# Substitutions in a minibinder against acylphosphatase

The target is acylphosphatase from Thermodesulfobium.

Target sequence: MTLYAKVIGKVQGVYFRAFTQKIARELDLRGTVRNLSDGSVEVVAVGEEEKINKLIKELKKGSPGSKVIDIEIKKDKHDLDFEDFKIVY

Starting binder: SPIPVSPEERANAPEFLREAVRRLRRALARGGESAEDRREVRILLEFLREILGIEPDRALREVLAQ

Predicted starting complex, target first:
């Protein structure tokens, strides 16, 4: 399963990408996280649906000092091909 | 190699630390009765170590000294 998430709020400049990478790796998820030019954060995560749902819960809590206002979520049953979970710039 | 951080993130490290300690204190005050709380304590301690170079035993002493 592949998660496409757009995280909206006070989410840039607050270690959100590092937070996401840490959690995703612990959940055995692969993919990417990046800052978008509109101030949001894009998360792409690939793995088991149960683990993806746990990641979504952690994204809603956010990093210390962040404020997550909304998350736009799309799930796809097909797995994209990633080897690790990386911060992209 | 260390987790890459932006200049804005580096400037915000004191606020990040303060908020992380606050979250740790709240999770520890709940007594570790749930797996979710224990996981949150572990994640926050690992974050403080990896992002700010703060060892877990030092972070716990600061929280418990309150």
């Amino acid at each position: 399963m592949t998660l496409y998430a757009k995280v909206i709020g006070k989410v840039q400049g607050v270690y959100f990408r590092a937070f996401t990478q840490k959690i995703a790796r612990e959940l055995d998820l692969r993919g990417t996280v990046r800052n978008l030019s509109d101030g949001s954060v894009e998360v792409v995560a690939v793995g088991e649906e149960e683990k993806i749902n746990k990641l979504i819960k952690e994204l809603k809590k956010g990093s210390p000092g962040s404020k997550v206002i909304d998350i736009e979520i799309k799930k796809d049953k097909h797995d994209l091909d990633f080897e690790d979970f990386k911060i992209v710039y | 190699s260390p987790i890459p951080v932006s200049p804005e993130e580096r400037a915000n490290a004191p606020e990040f630390l303060r908020e992380a300690v606050r979250r740790l204190r709240r999770a520890l005050a709940r007594g570790g009765e749930s797996a979710e709380d224990r996981r949150e304590v572990r994640i926050l301690l690992e974050f403080l170590r990896e992002i700010l170079g703060i060892e877990p035993d030092r972070a716990l002493r600061e929280v418990l000294a309150q």

All structures and binding outcomes here are computed predictions, not experimental measurements.

## E19K

Binder E19, in helix 1, rests against target loop residues P64 and G65. E19K appears to improve predicted binding, and this design becomes the current lead. Lysine keeps both contacts, while binder E15 loses its salt bridge to target K10. These contacts do not explain the gain.

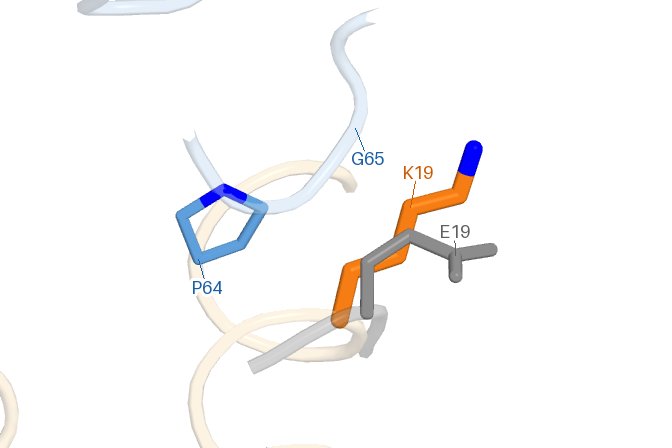
E19K beside target P64 and G65, with the old side chain gray, the new one orange and target residues blue. In every panel, a dashed line is a polar contact in that particular model; the description keeps to bonds found in a majority of the models.

## R42M

Binder R42, in helix 2, forms a salt bridge with target E26. When R42M is introduced into the current lead, predicted binding declines. Methionine finds no steady partner, and a new salt bridge from binder E36 to target K61 apparently cannot replace the lost charge pair. R42 stays.

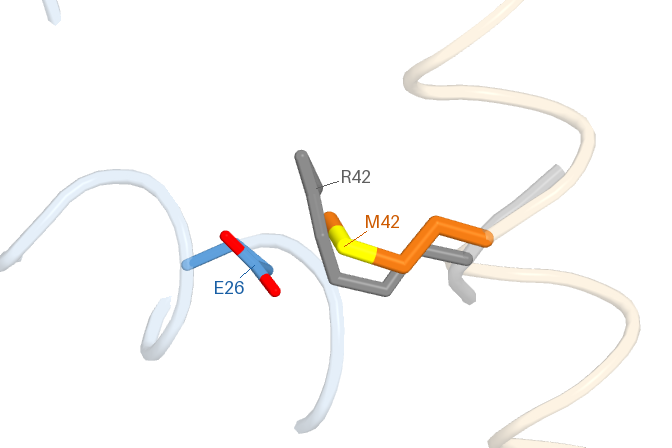
R42M near target E26.

## E40R+E50Q

In helix 2, binder E40 pairs with target K61 while lying near target E58, and binder E50 pairs with target K22. Set against the current lead, E40R+E50Q is computed to bind less well and is dropped.

Binder R40 bridges to target E58 but sits near the positive target residues K57 and K61, while binder Q50 has no lasting contact. Repulsion, the lost lysine pairings or both could be responsible.

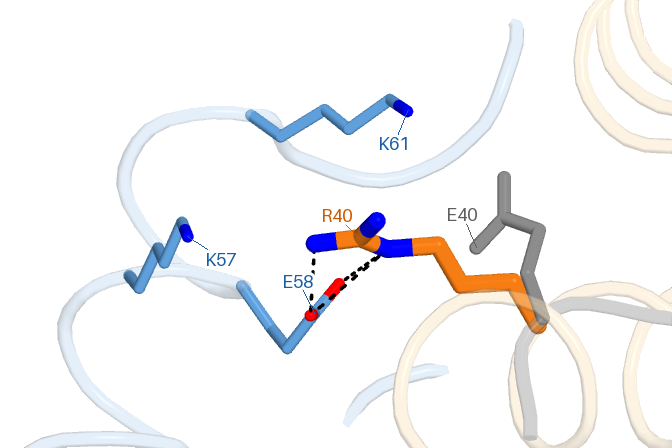
E40R among target K57, E58 and K61.

## E9S

Binder E9, in helix 1, touches target G13 and Y15, hydrogen-bonds to the Y15 backbone and pairs with target R17. Seemingly, the predicted affinity of E9S is lower than the current lead's. Serine retains the packing and its own backbone bond to target Y15. The salt bridge, side-chain hydrogen bond and target G13 contact disappear, suggesting that this site favors a carboxylate. Serine is not kept.

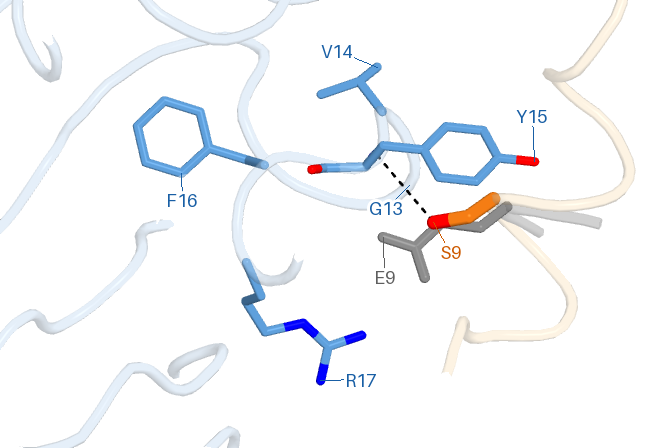
E9S beside target G13 through R17.

## F16H

Binder F16, in helix 1, lies against target Y15 and P64. The takeaway for F16H: modelled binding deteriorates, so F16 stays. Histidine touches target V14, Y15 and G65 but leaves P64, and binder E8 and N12 lose their contacts with target G13. A smaller, more polar ring probably suits this nonpolar patch less well.

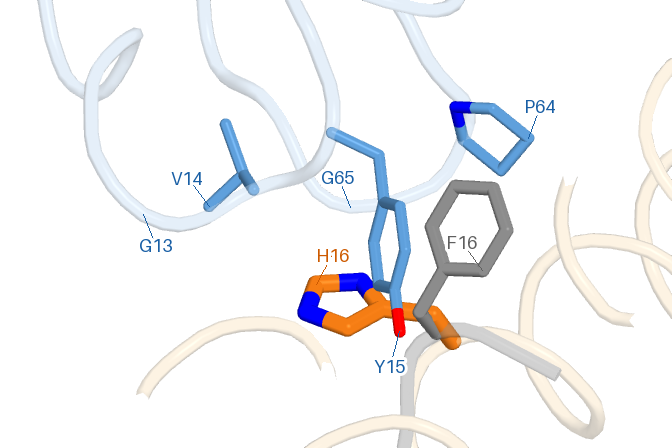
F16H with target V14, Y15, P64 and G65.

## K19S+E50L

Binder K19 contacts target P64 and G65, and binder E50 forms a salt bridge with target K22. K19S+E50L appears to impair predicted binding severely and is discarded. Serine reaches only target P64, leucine merely grazes target K22, and binder R39 and L44 lose their respective contacts with target E58 and F19. Reduced packing and lost charge pairs may both matter, but the two substitutions cannot be separated.

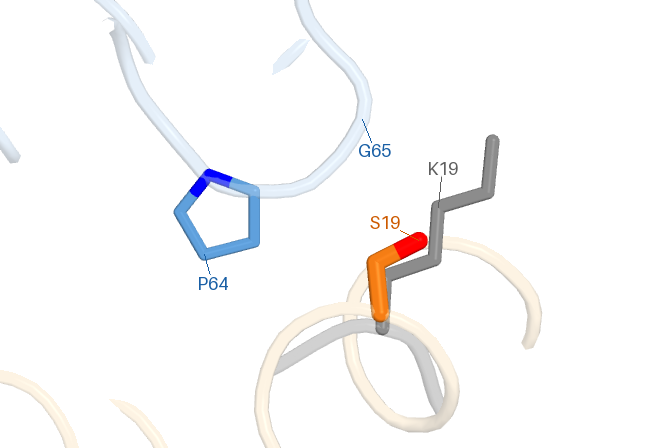
K19S beside target P64 and G65.

## R42E

R42E reverses the charge of the binder residue paired with target E26. When it enters the current lead, computed binding declines. The glutamate now faces a like charge, and binder R39 and L44 again lose their partners. Together with R42M, this suggests that the positive charge itself is useful, and R42 remains.

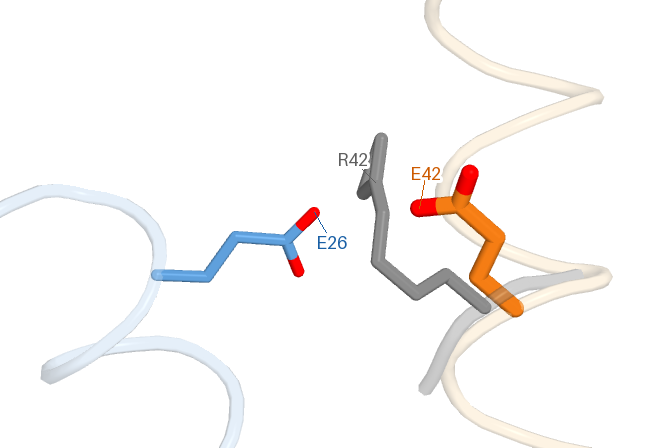
R42E near target E26.

## A20D

Binder A20, in helix 1, sets its methyl group against target P64. Compared with the current lead, A20D is found to be far inferior in predicted binding and is dropped. The design has no reliably modelled placement, so its contacts cannot be read. A larger, charged group is probably hard to bury against the proline ring.

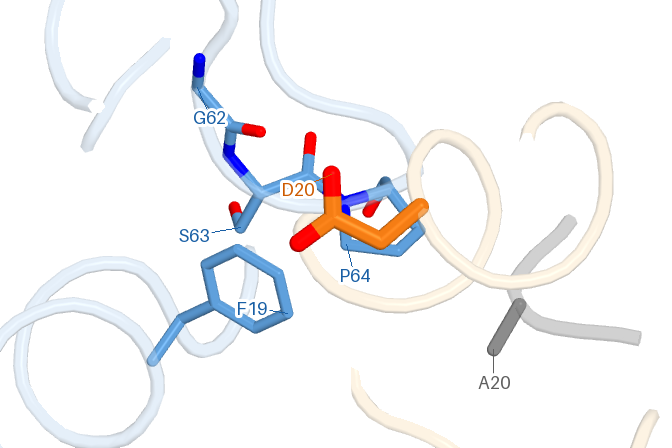
A20D laid onto the earlier design's pose, with target F19, G62, S63 and P64.

## E9D+R42E

Binder E9 engages target G13, Y15 and R17, while binder R42 pairs with target E26. The predicted affinity of E9D+R42E seems lower than that of the current lead, which stands.

Aspartate keeps the salt bridge to target R17 and hydrogen-bonds to the backbone of target G13, V14 and Y15. Binder E42 has no stable contact. Since R42E is unfavorable alone, it plausibly explains the decline, leaving the effect of E9D unresolved.

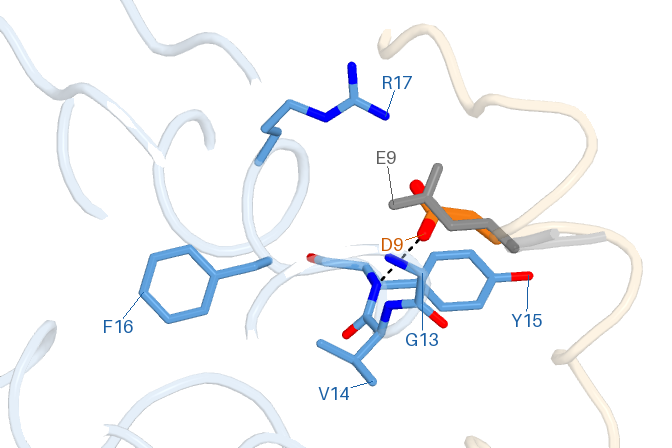
E9D beside target G13 through R17.

## S6G

Binder S6, in the loop before helix 1, only brushes target R17. The takeaway for S6G: predicted binding deteriorates, so serine stays. Glycine makes no persistent contact, and binder E9 loses its side-chain hydrogen bond to the target Y15 backbone. A more flexible loop may position that nearby acid less well.

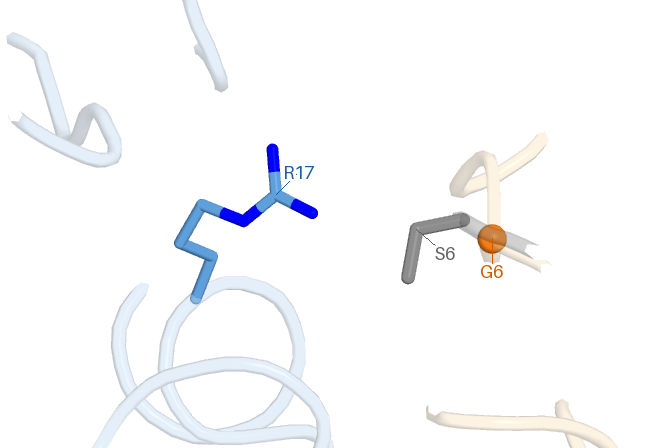
S6G near target R17.

## F16L

The ring of binder F16 spans target Y15 and P64. F16L appears to impair modelled binding and is not carried forward. Like histidine, leucine touches target V14, Y15 and G65 but misses P64. Binder F47 gains contact with target S63 and P64 while leaving target A18. Hydrophobicity alone seems insufficient at binder position 16, where shape probably matters too.

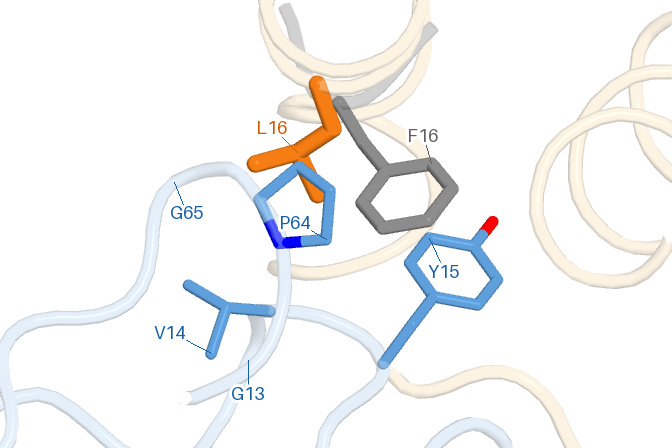
F16L with target V14, Y15, P64 and G65.

## E9P

Binder E9 hydrogen-bonds to target Y15 through both backbone and side chain, and pairs with target R17. When E9P is introduced into the current lead, predicted binding falls sharply, and the design is discarded. No dependable bound arrangement emerges. Proline lacks both a carboxylate and a backbone NH and can distort a helix, any of which might undo this anchor.

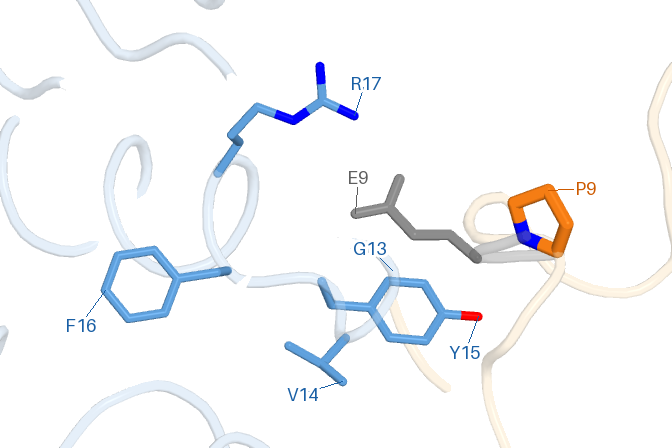
E9P beside target G13 through R17.

## F16W

F16W enlarges the binder ring that contacts target Y15 and P64. Set against the current lead, it is computed to bind far less well. Tryptophan keeps both contacts, adds target V14 and hydrogen-bonds to the backbone of target V14 and P64, while binder K19 loses touch with that proline. The contacts do not readily explain so large a drop, though the extra bulk may disturb the fit. F16 stays.

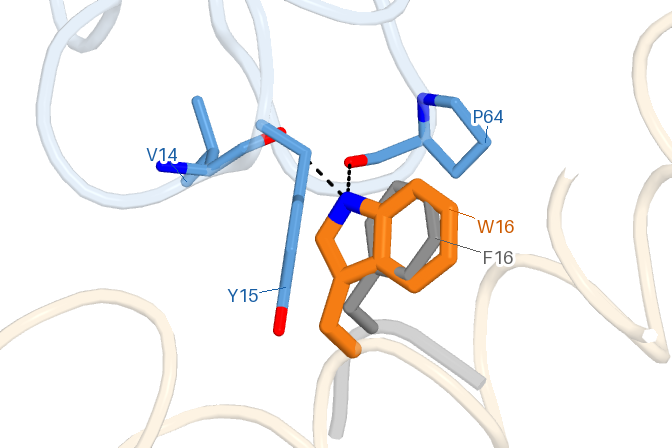
F16W with target V14, Y15 and P64.

## P4A+E9D

Binder P4, in the N-terminal loop, leans on target Y89, and binder E9 engages target G13, Y15 and R17. Seemingly, P4A+E9D has higher predicted affinity than the current lead, which it replaces.

Aspartate again bonds to the backbone of target G13, V14 and Y15 while keeping the R17 salt bridge. Its shorter side chain may seat the carboxylate better against the loop's amide groups. Alanine only skims target A18, Q21, I87 and Y89, but binder S1 now hydrogen-bonds to target R25 and binder I3 meets target Q21, perhaps because removing proline frees the terminus. Neither substitution is tested alone, so neither can take the credit.

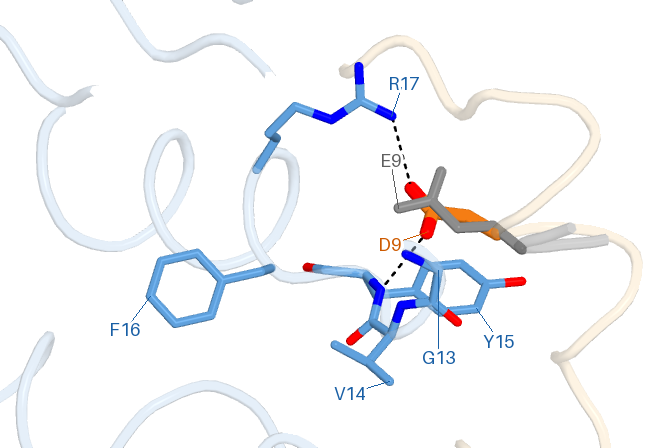
E9D with target G13, V14, Y15 and R17.

## R23F

Binder R23, in helix 1, lies along target K61 and P64 and hydrogen-bonds to the backbone of target G62 and S63. The takeaway for R23F: predicted binding deteriorates greatly, so R23 stays. Phenylalanine retains only the target P64 contact, and binder L44 separates from target F19. The ring cannot donate hydrogen bonds to backbone carbonyls, which likely accounts for much of the loss.

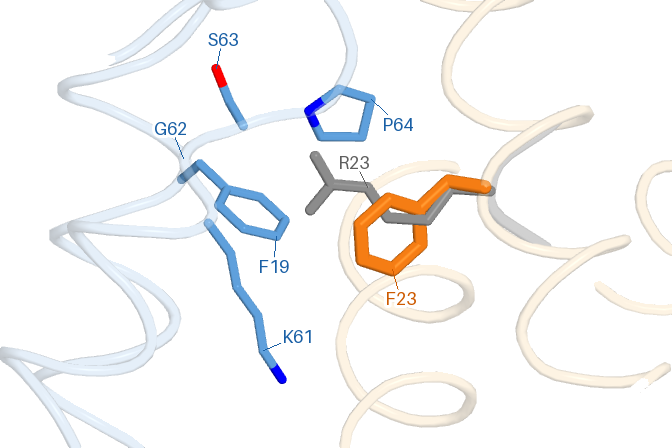
R23F with target F19 and K61 through P64.

## I51V

Binder I51, in helix 2, touches target Y15. I51V appears to improve predicted binding, and this design becomes the current lead. Valine, one carbon smaller, keeps that contact, while binder I43 loses contact with target F19. It may fit more comfortably beside the tyrosine, but the contacts offer no clear explanation.

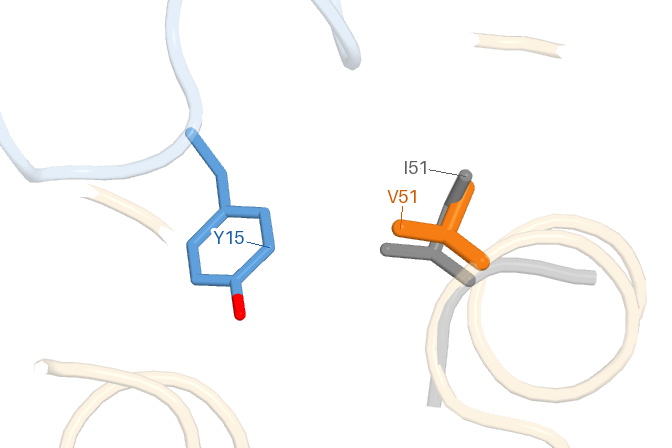
I51V beside target Y15.

## D9E+K19I

Binder D9 bonds to the backbone of target G13, V14 and Y15 and pairs with target R17, while binder K19 rests on target P64 and G65. When D9E+K19I enters the current lead, computed binding declines steeply, and neither substitution is kept.

Glutamate retains the salt bridge but loses the hydrogen bonds to target G13 and V14, while isoleucine preserves lysine's contacts. Binder I3 also leaves target K22, and binder S6 loses a hydrogen bond to target R17. The thinner hydrogen-bond network may contribute, as may placing a beta-branched residue in helix 1, but their shares are unknown.

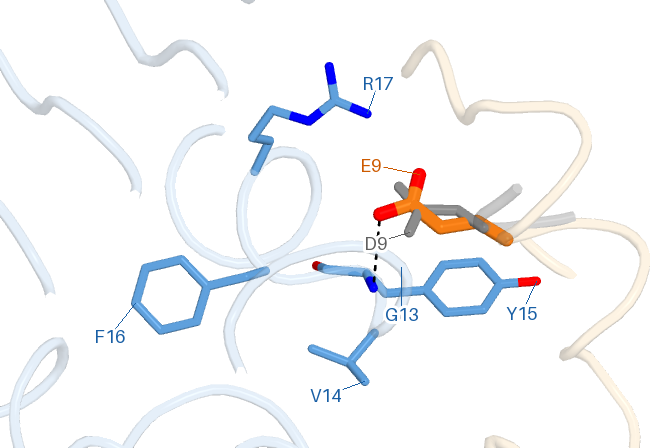
D9E beside target G13 through R17.

## P4A+E9D+E19K+I51V

The best design overall carries these four substitutions and is predicted to bind far better than the starting binder, with a confidently modelled interface.

Final binder: SPIAVSPEDRANAPEFLRKAVRRLRRALARGGESAEDRREVRILLEFLREVLGIEPDRALREVLAQ

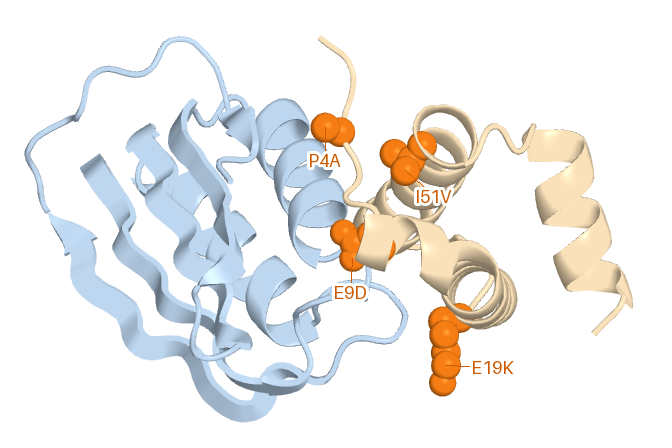
The final complex, with the target pale blue, the binder pale orange and the side chains changed by P4A+E9D+E19K+I51V as orange spheres.

## What the predictions favor

At target G13 through R17, the predictions favor a carboxylate at binder position 9, with serine nearby at position 6. Aspartate makes the fullest set of hydrogen bonds to the target backbone, although its advantage is seen only alongside binder A4.

Around target Y15 and P64, they favor closely fitted nonpolar groups: phenylalanine at binder position 16, alanine at 20 and valine at 51. Binder R23 supplies hydrogen bonds to the loop carrying target P64, and lysine is preferred to glutamate at binder position 19. Along helix 2, complementary charge is favored, most clearly binder R42 opposite target E26. Binder E40 and E50, facing target K61 and K22, are supported only by combined substitutions.

In the binder, the predictions argue against glycine at 6, serine or proline at 9, smaller or bulkier replacements at 16, an acid at 20, phenylalanine at 23 and loss of the positive charge at 42.